The target is a TfoX N-terminal domain-containing protein from Acetobacteraceae.

Target sequence: MRQPDRLADLVVELLDPLGPVSARRMFGGVGLFHRGLMFGLIVRDELFLKAGAANLAAFEAAGEAAFSYETRTGTHTLRSYWRCPPDLLDDGETFRDWARKAIEAATEASRAKPKAPRRRATGP

Starting nanobody, numbered sequentially: QVQLVESGGGLVQPRGSLRLSCAASGFTSPPFMMSWYRQAPGKEREMVSTILISNDETNYSDSVKGRFTISRDNAKNTVYLHMNSLKPEDTAVYYCNAIAGYIEPWGQGTQVTVSS

The predicted pose of the binder on its target:
């Protein structure tokens, strides 16, 4: 399947019970957002979900791999996004559980404390 | 440790311009993507613009296309958001985000206020 919009539409439909999910065309694929935060991406008809400490092991146990992409300096791996097992799309309840954990990982990342700021306004 | 620091926010009149900066430090390799998001009071955070670090490919939300430009300085880990033709609807805290390796850091945000 070479149409990421069709996969994006399916994913949005399957995830409707979790609240609004939106899809935006980006970087030659699709970014998936829940409450404004990206939790998934679709590239070349493959779905990748955000992985954090709580859900990474499930991807590894399923034998999936992190998202890889090519640059001028070679192949790079984005370990914060892992391939969703394709068979999950046939099992909506299980898929929603994996997506919920990806959404939680994105939320956790957005709330992570920045390093203590050194730029307190003590004067110019 | 990885850090994103936004600057350049402020109060501006409608149709005015601002340039936001996001200085990135502590990365051992370049990010995959850097982004600007914004969050207005009572609203959900939303993506404004993205840039792929490998090839400078950019993307914009429909609400800012033609008015905002994302760019970066390849000599430093700094991403800019050039905002033109500002409207009161652009009032929000603007956040820098990066997706890199196994982390997705966020900055603390910079306030942009466009007077009505």
């Amino acid at each position: 399947m070479r149409q990421p919009d069709r996969l994006a539409d399916l994913v949005v439909e399957l995830l409707d019970p979790l609240g609004p999910v939106s899809a935006r065309r980006m970087f030659g694929g699709v970014g998936l957002f829940h409450r404004g935060l990206m939790f998934g991406l679709i590239v070349r008809d493959e779905l990748f979900l955000k992985a954090g400490a709580a859900n990474l092991a499930a991807f590894e146990a399923a034998g999936e791999a992190a998202f890889s992409y090519e640059t001028r300096t070679g192949t790079h791996t984005l370990r914060s996004y892992w391939r969703c097992p394709p068979d999950l799309l046939d099992d909506g309840e299980t898929f929603r559980d994996w997506a919920r954990k990806a959404i939680e990982a994105a939320t956790e990342a957005s709330r992570a404390k920045p390093k203590a700021p050194r730029r307190r306004a003590t004067g110019p | 440790q990885v850090q994103l620091v936004e600057s350049g926010g402020g109060l501006v009149q409608p149709r005015g311009s601002l340039r936001l900066s996001c200085a990135a430090s502590g990365f051992t390799s370049p990010p995959f993507m850097m982004s600007w998001y914004r969050q207005a009071p009572g609203k959900e955070r939303e993506m404004v613009s993205t840039i792929l670090i490998s090839n400078d490919e950019t993307n914009y939300s429909d609400s800012v296309k033609g008015r905002f430009t994302i760019s970066r300085d390849n000599a430093k880990n700094t991403v800019y958001l050039h905002m033109n033709s500002l409207k009161p609807e652009d009032t929000a805290v603007y956040y820098c985000n990066a997706i890199a390796g196994y982390i997705e850091p966020w900055g603390q945000g910079t306030q942009v206020t466009v007077s009505s």

All structures and binding effects here are computed, and none has been tested by experiment.

## Positions 57 and 101

The first mutant changed the nanobody's E to Y at position 57 and G to F at position 101. E57 had rested on target F27, while G101 made backbone hydrogen bonds with target R79 and S80. Predicted binding was stronger, making this the incumbent. Both new residues kept those interactions, and F101 added packing against target T77 and R79. The extra buried surface may have helped, though neither mutation was tested alone.

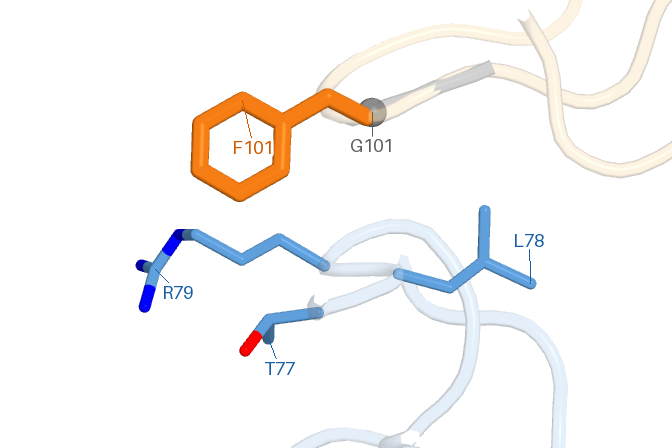
G to F at position 101 beside target T77, L78 and R79, with the old side chain gray, the new one orange and the target blue. The close-ups each come from a single predicted structure, whose polar contacts are dashed; the text follows the consensus of the predictions, so the two can differ.

## Positions 33 and 101

Next came M to F at position 33, which touched target M38, and F back to G at position 101, which lay against target T77 and R79. This mutant scored far below the incumbent. The binder's F33 reached target M26, F27 and M38, while G101 kept only its backbone bonds. Lost packing may have mattered in this particular background.

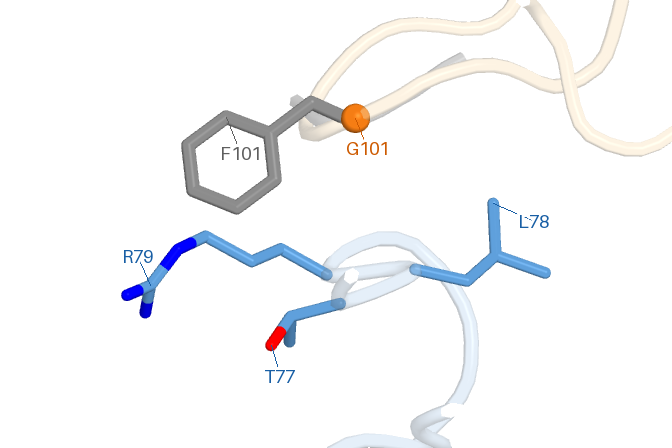
F to G at position 101, with target T77, L78 and R79.

## Positions 31, 52 and 57

P to D at position 31 altered a residue grazing target Y69, while L to R at position 52 and Y to H at position 57 replaced two partners of target F27. The mutant was predicted to bind much more weakly. No reliable pose emerged, so contacts cannot explain the loss.

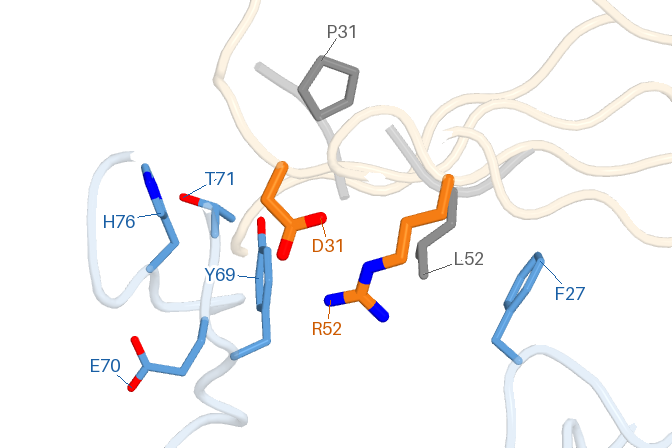
L to R at position 52 and P to D at position 31, overlaid on the incumbent's pose near target F27, Y69 and T71.

## Positions 52 and 101

L to R at position 52, against target F27, was paired with F to T at position 101, against target T77 and R79. Predicted binding fell sharply. R52 still touched target F27 and hydrogen-bonded to its backbone, but T101 retained only the backbone bond to target R79. Placing a charge beside an aromatic ring that leucine had covered may have been costly.

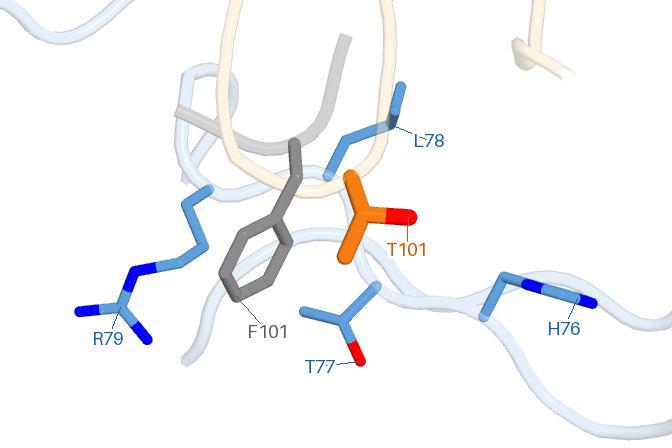
F to T at position 101, with target H76 through R79.

## Positions 50, 52 and 101

T to K at position 50 and L to T at position 52 changed neighbors of target F27, and F to Y at position 101 changed the ring on target T77 and R79. By the model, binding became far less likely. The pose was too uncertain to interpret, although added polarity around target F27 is a plausible liability.

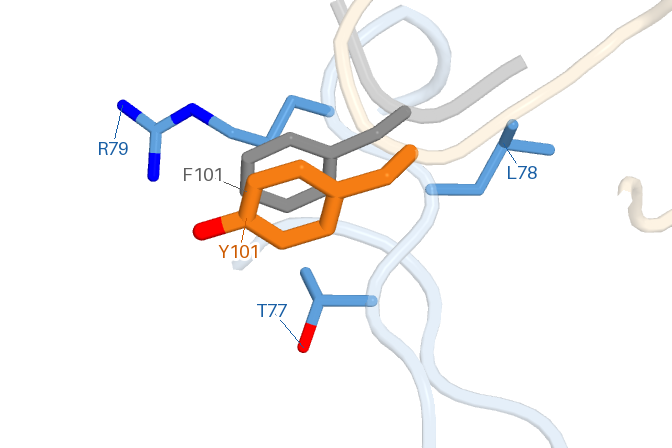
F to Y at position 101 near target T77, L78 and R79.

## Positions 51 and 102

This mutant carried I to V at position 51, which had no steady target contact, and Y to F at position 102, which leaned on target R79. It scored below the incumbent. F102 kept that contact, but the binder's T50 and N59 slipped off target F27, perhaps because the smaller valine shifted CDR2.

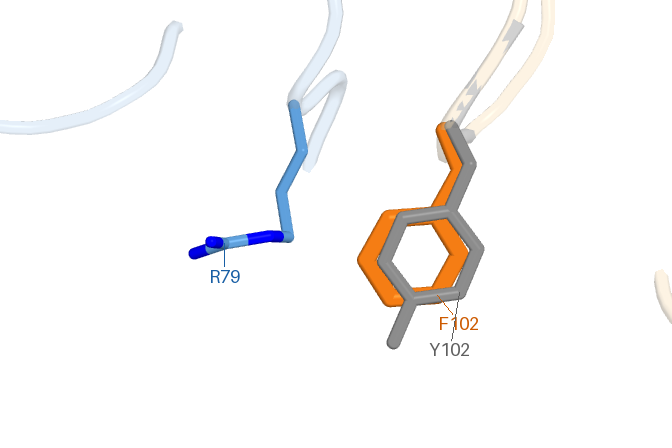
Y to F at position 102 beside target R79.

## Positions 31, 99 and 102

The mutations were P to K at position 31, I to V at position 99 and Y to H at position 102. The old residues had brushed target Y69, packed against target L78 and Y81, and touched target R79, respectively. Predicted binding was much weaker. K31 and H102 kept their partners, but V99 no longer reached target Y81, suggesting an underfilled hydrophobic patch.

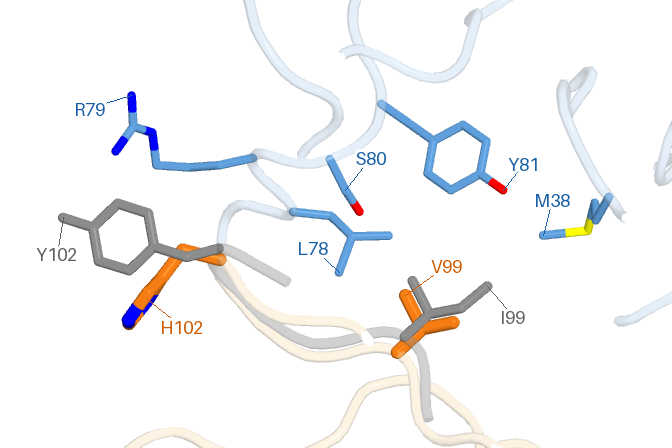
I to V at position 99 and Y to H at position 102, with target M38, L78, R79 and Y81.

## Positions 33, 57 and 104

M to F at position 33, beside target M38, returned alongside Y to E at position 57, on target F27, and E to D at position 104, salt-bridged to target K50. The combination was predicted to boost binding and became the incumbent. The binder's F33 spanned target M26, F27 and M38, and E57 stayed on target F27. D104 kept the bridge and added a hydrogen bond to target S80, so the shorter acid may fit this polar spot better.

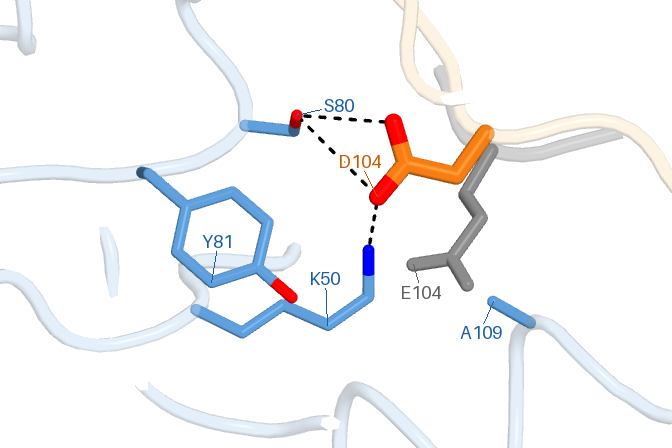
E to D at position 104, with target K50, S80 and Y81.

## Positions 57 and 58

E to F at position 57 and T to V at position 58 changed one residue lying on target F27 and another skimming it. The mutant was predicted to bind more weakly. Both contacts survived, but the binder's F33 lost target F27. The added hydrophobicity apparently bought no better fit.

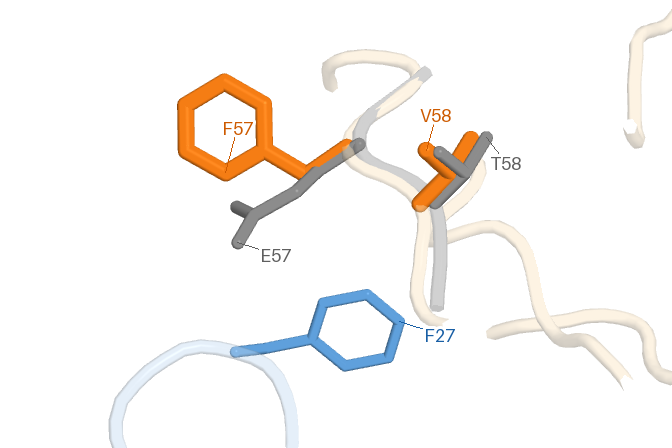
E to F at position 57 and T to V at position 58 around target F27.

## Positions 32, 58 and 99

F to Q at position 32 replaced a ring against target F67, Y69 and L78. With it came T to S at position 58, grazing target F27, and I to V at position 99, against target M38, L78 and Y81. Predicted binding weakened. Q32 lost target F67 and V99 lost target M38, consistent with poorer coverage of a nonpolar surface.

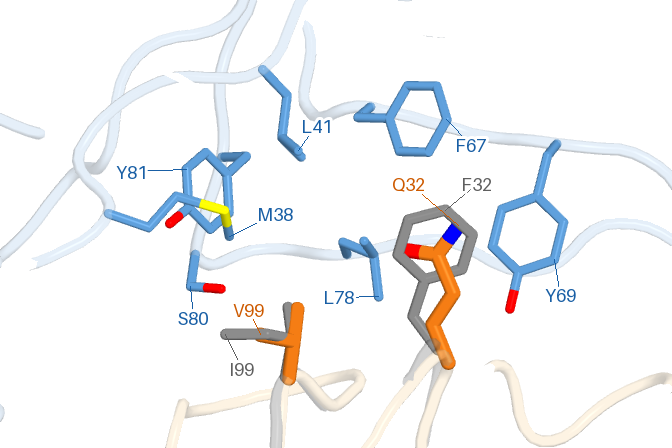
I to V at position 99 and F to Q at position 32, with target M38, F67, Y69, L78 and Y81.

## Positions 57, 58 and 102

This mutant combined E to W at position 57, on target F27, with T to L at position 58 and Y to A at position 102, which lightly touched target F27 and R79, respectively. It scored far below the incumbent. W57 held target F27, while L58 and the binder's N59 let go of it, and A102 only brushed target T77 and R79. These small shifts hardly explain so large a drop.

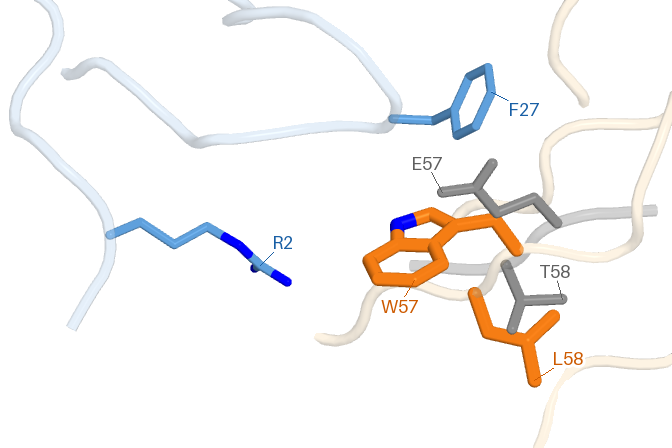
E to W at position 57 and T to L at position 58, with target R2 and F27.

## Positions 56, 99 and 101

D to S at position 56, which lacked a steady contact, joined I to L at position 99, against target M38, L78 and Y81, and F to G at position 101, against target T77 and R79. The mutant was predicted to bind more tightly and became the incumbent. L99 kept the same partners, and G101 bonded to the backbones of both target R79 and S80. In CDR1, S29 and P30 reached target H76, and P30's backbone bonded to target Y69. Since glycine had earlier accompanied a large loss, its value probably depends on its surroundings.

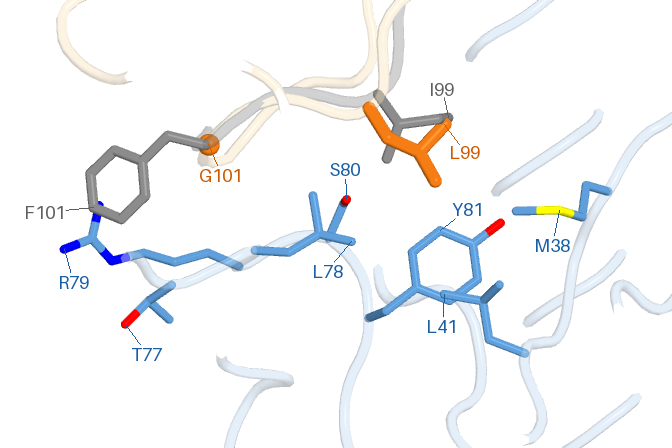
I to L at position 99 and F to G at position 101, with target M38 and T77 through Y81.

## Positions 30, 54 and 101

The mutations were P to A at position 30, which contacted target Y69, T71 and H76; S to P at position 54, on target T71; and G to L at position 101, bonded to target R79 and S80. Together they were predicted to diminish binding. P54 gained target Y69, but A30 merely grazed that residue and L101 lost the bond to target S80. Both loops may have seated less well.

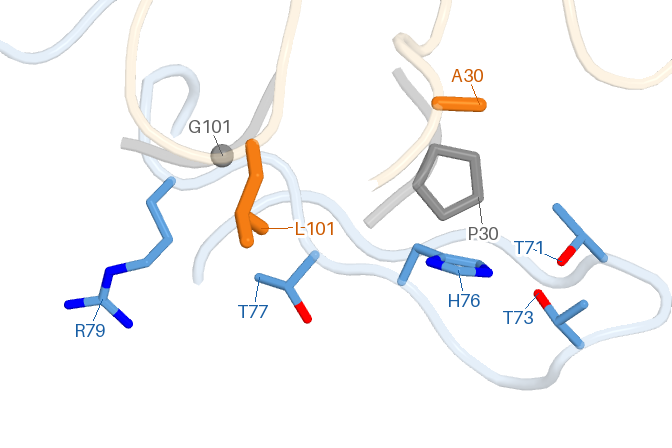
G to L at position 101 and P to A at position 30, with target T71, H76, T77 and R79.

## Positions 32, 99 and 102

F to W at position 32, against target F67 and Y69, came with L to Y at position 99, against target M38, L78 and Y81, and Y to H at position 102, on target R79. Binding was less likely, by the model. All those contacts persisted, and W32 added target L41 and L78. The contacts offer no clear cause, though two larger rings may have crowded the patch.

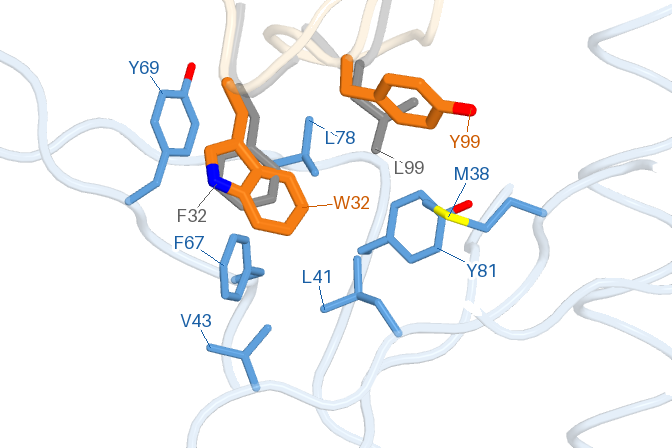
F to W at position 32 and L to Y at position 99, with target L41, F67, Y69, L78 and Y81.

## Positions 32 and 33

F to L at position 32 replaced the ring on target F67 and Y69, and F to M at position 33 replaced the one on target M26, F27 and M38. Predicted binding was essentially unchanged, and the incumbent stayed. L32 kept both partners and gained a backbone bond to target Y69, while M33 lost target M26. Nonpolar character seems to matter more here than aromaticity.

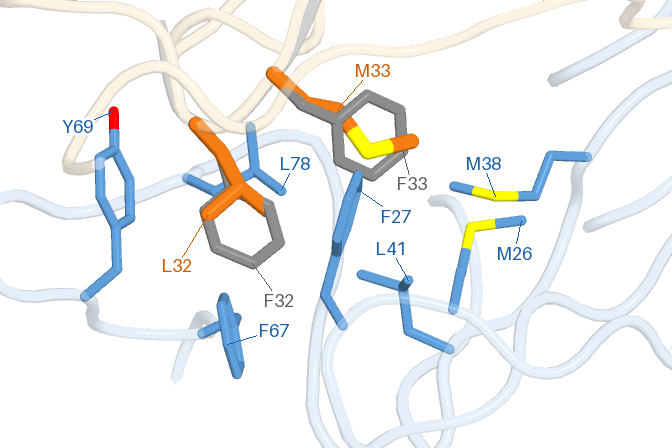
F to L at position 32 and F to M at position 33, with target M26, F27, M38, F67 and Y69.

## Positions 51, 102 and 104

I to T at position 51, barely reaching target F27, accompanied Y to D at position 102, on target R79, and D to K at position 104, bonded to target K50 and S80. The mutant scored far below the incumbent. It adopted a different pose, with no steady contact from any new residue. Repulsion between the binder's K104 and target K50 plausibly disfavored the original arrangement.

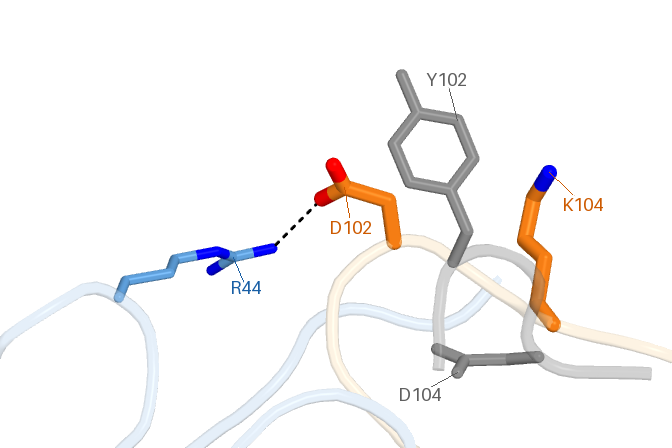
Y to D at position 102 and D to K at position 104 near target R44, with the incumbent overlaid on the mutant's pose.

## Positions 33, 56 and 104

Three starting residues were restored: F to M at position 33, against target M26, F27 and M38; S to D at position 56, without steady contact; and D to E at position 104, bonded to target K50 and S80. Predicted binding was weaker. M33 missed target M38, E104 kept only its salt bridge, and the binder's T50, E57 and N59 left target F27. Several small losses probably added up.

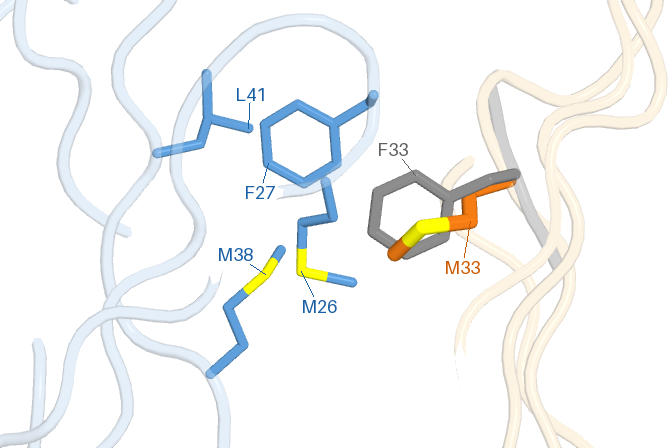
F to M at position 33, with target M26, F27, M38 and L41.

## What the predictions favor

The best design retained M to F at position 33, D to S at position 56, I to L at position 99 and E to D at position 104. It was predicted to bind far more tightly than the starting nanobody, with a confidently modeled interface.

Final sequence: QVQLVESGGGLVQPRGSLRLSCAASGFTSPPFFMSWYRQAPGKEREMVSTILISNSETNYSDSVKGRFTISRDNAKNTVYLHMNSLKPEDTAVYYCNALAGYIDPWGQGTQVTVSS

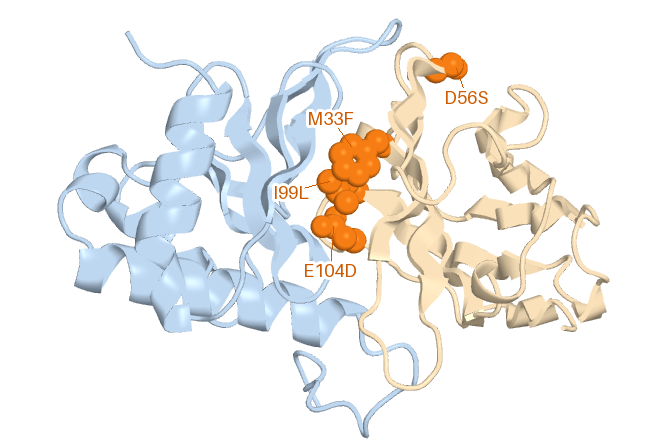
The final complex, with the target pale blue, the binder pale orange and side chains that differ from the start as orange spheres.

Because mutations always came in groups, individual preferences remain inferences. The predictions favor nonpolar binder residues at positions 32 and 33, covering target F67 and Y69 on one side and target M26, F27 and M38 on the other. Leucine suits position 99, against target M38, L78 and Y81. Around target F27, they favor keeping the binder's T50, L52 and N59, with no consistent benefit from an aromatic at position 57. The binder's P30 against target H76 and its framework M47 and W106 round out the packing.

The favored polar anchors are backbone pairing between position 101 and target R79 and S80, for which glycine can suffice, and aspartate at position 104 facing target K50 and S80. The predictions argue against positive charge at positions 50, 52 or 104, valine at position 99, replacing the binder's Y102, and enlarging positions 32 and 99 together.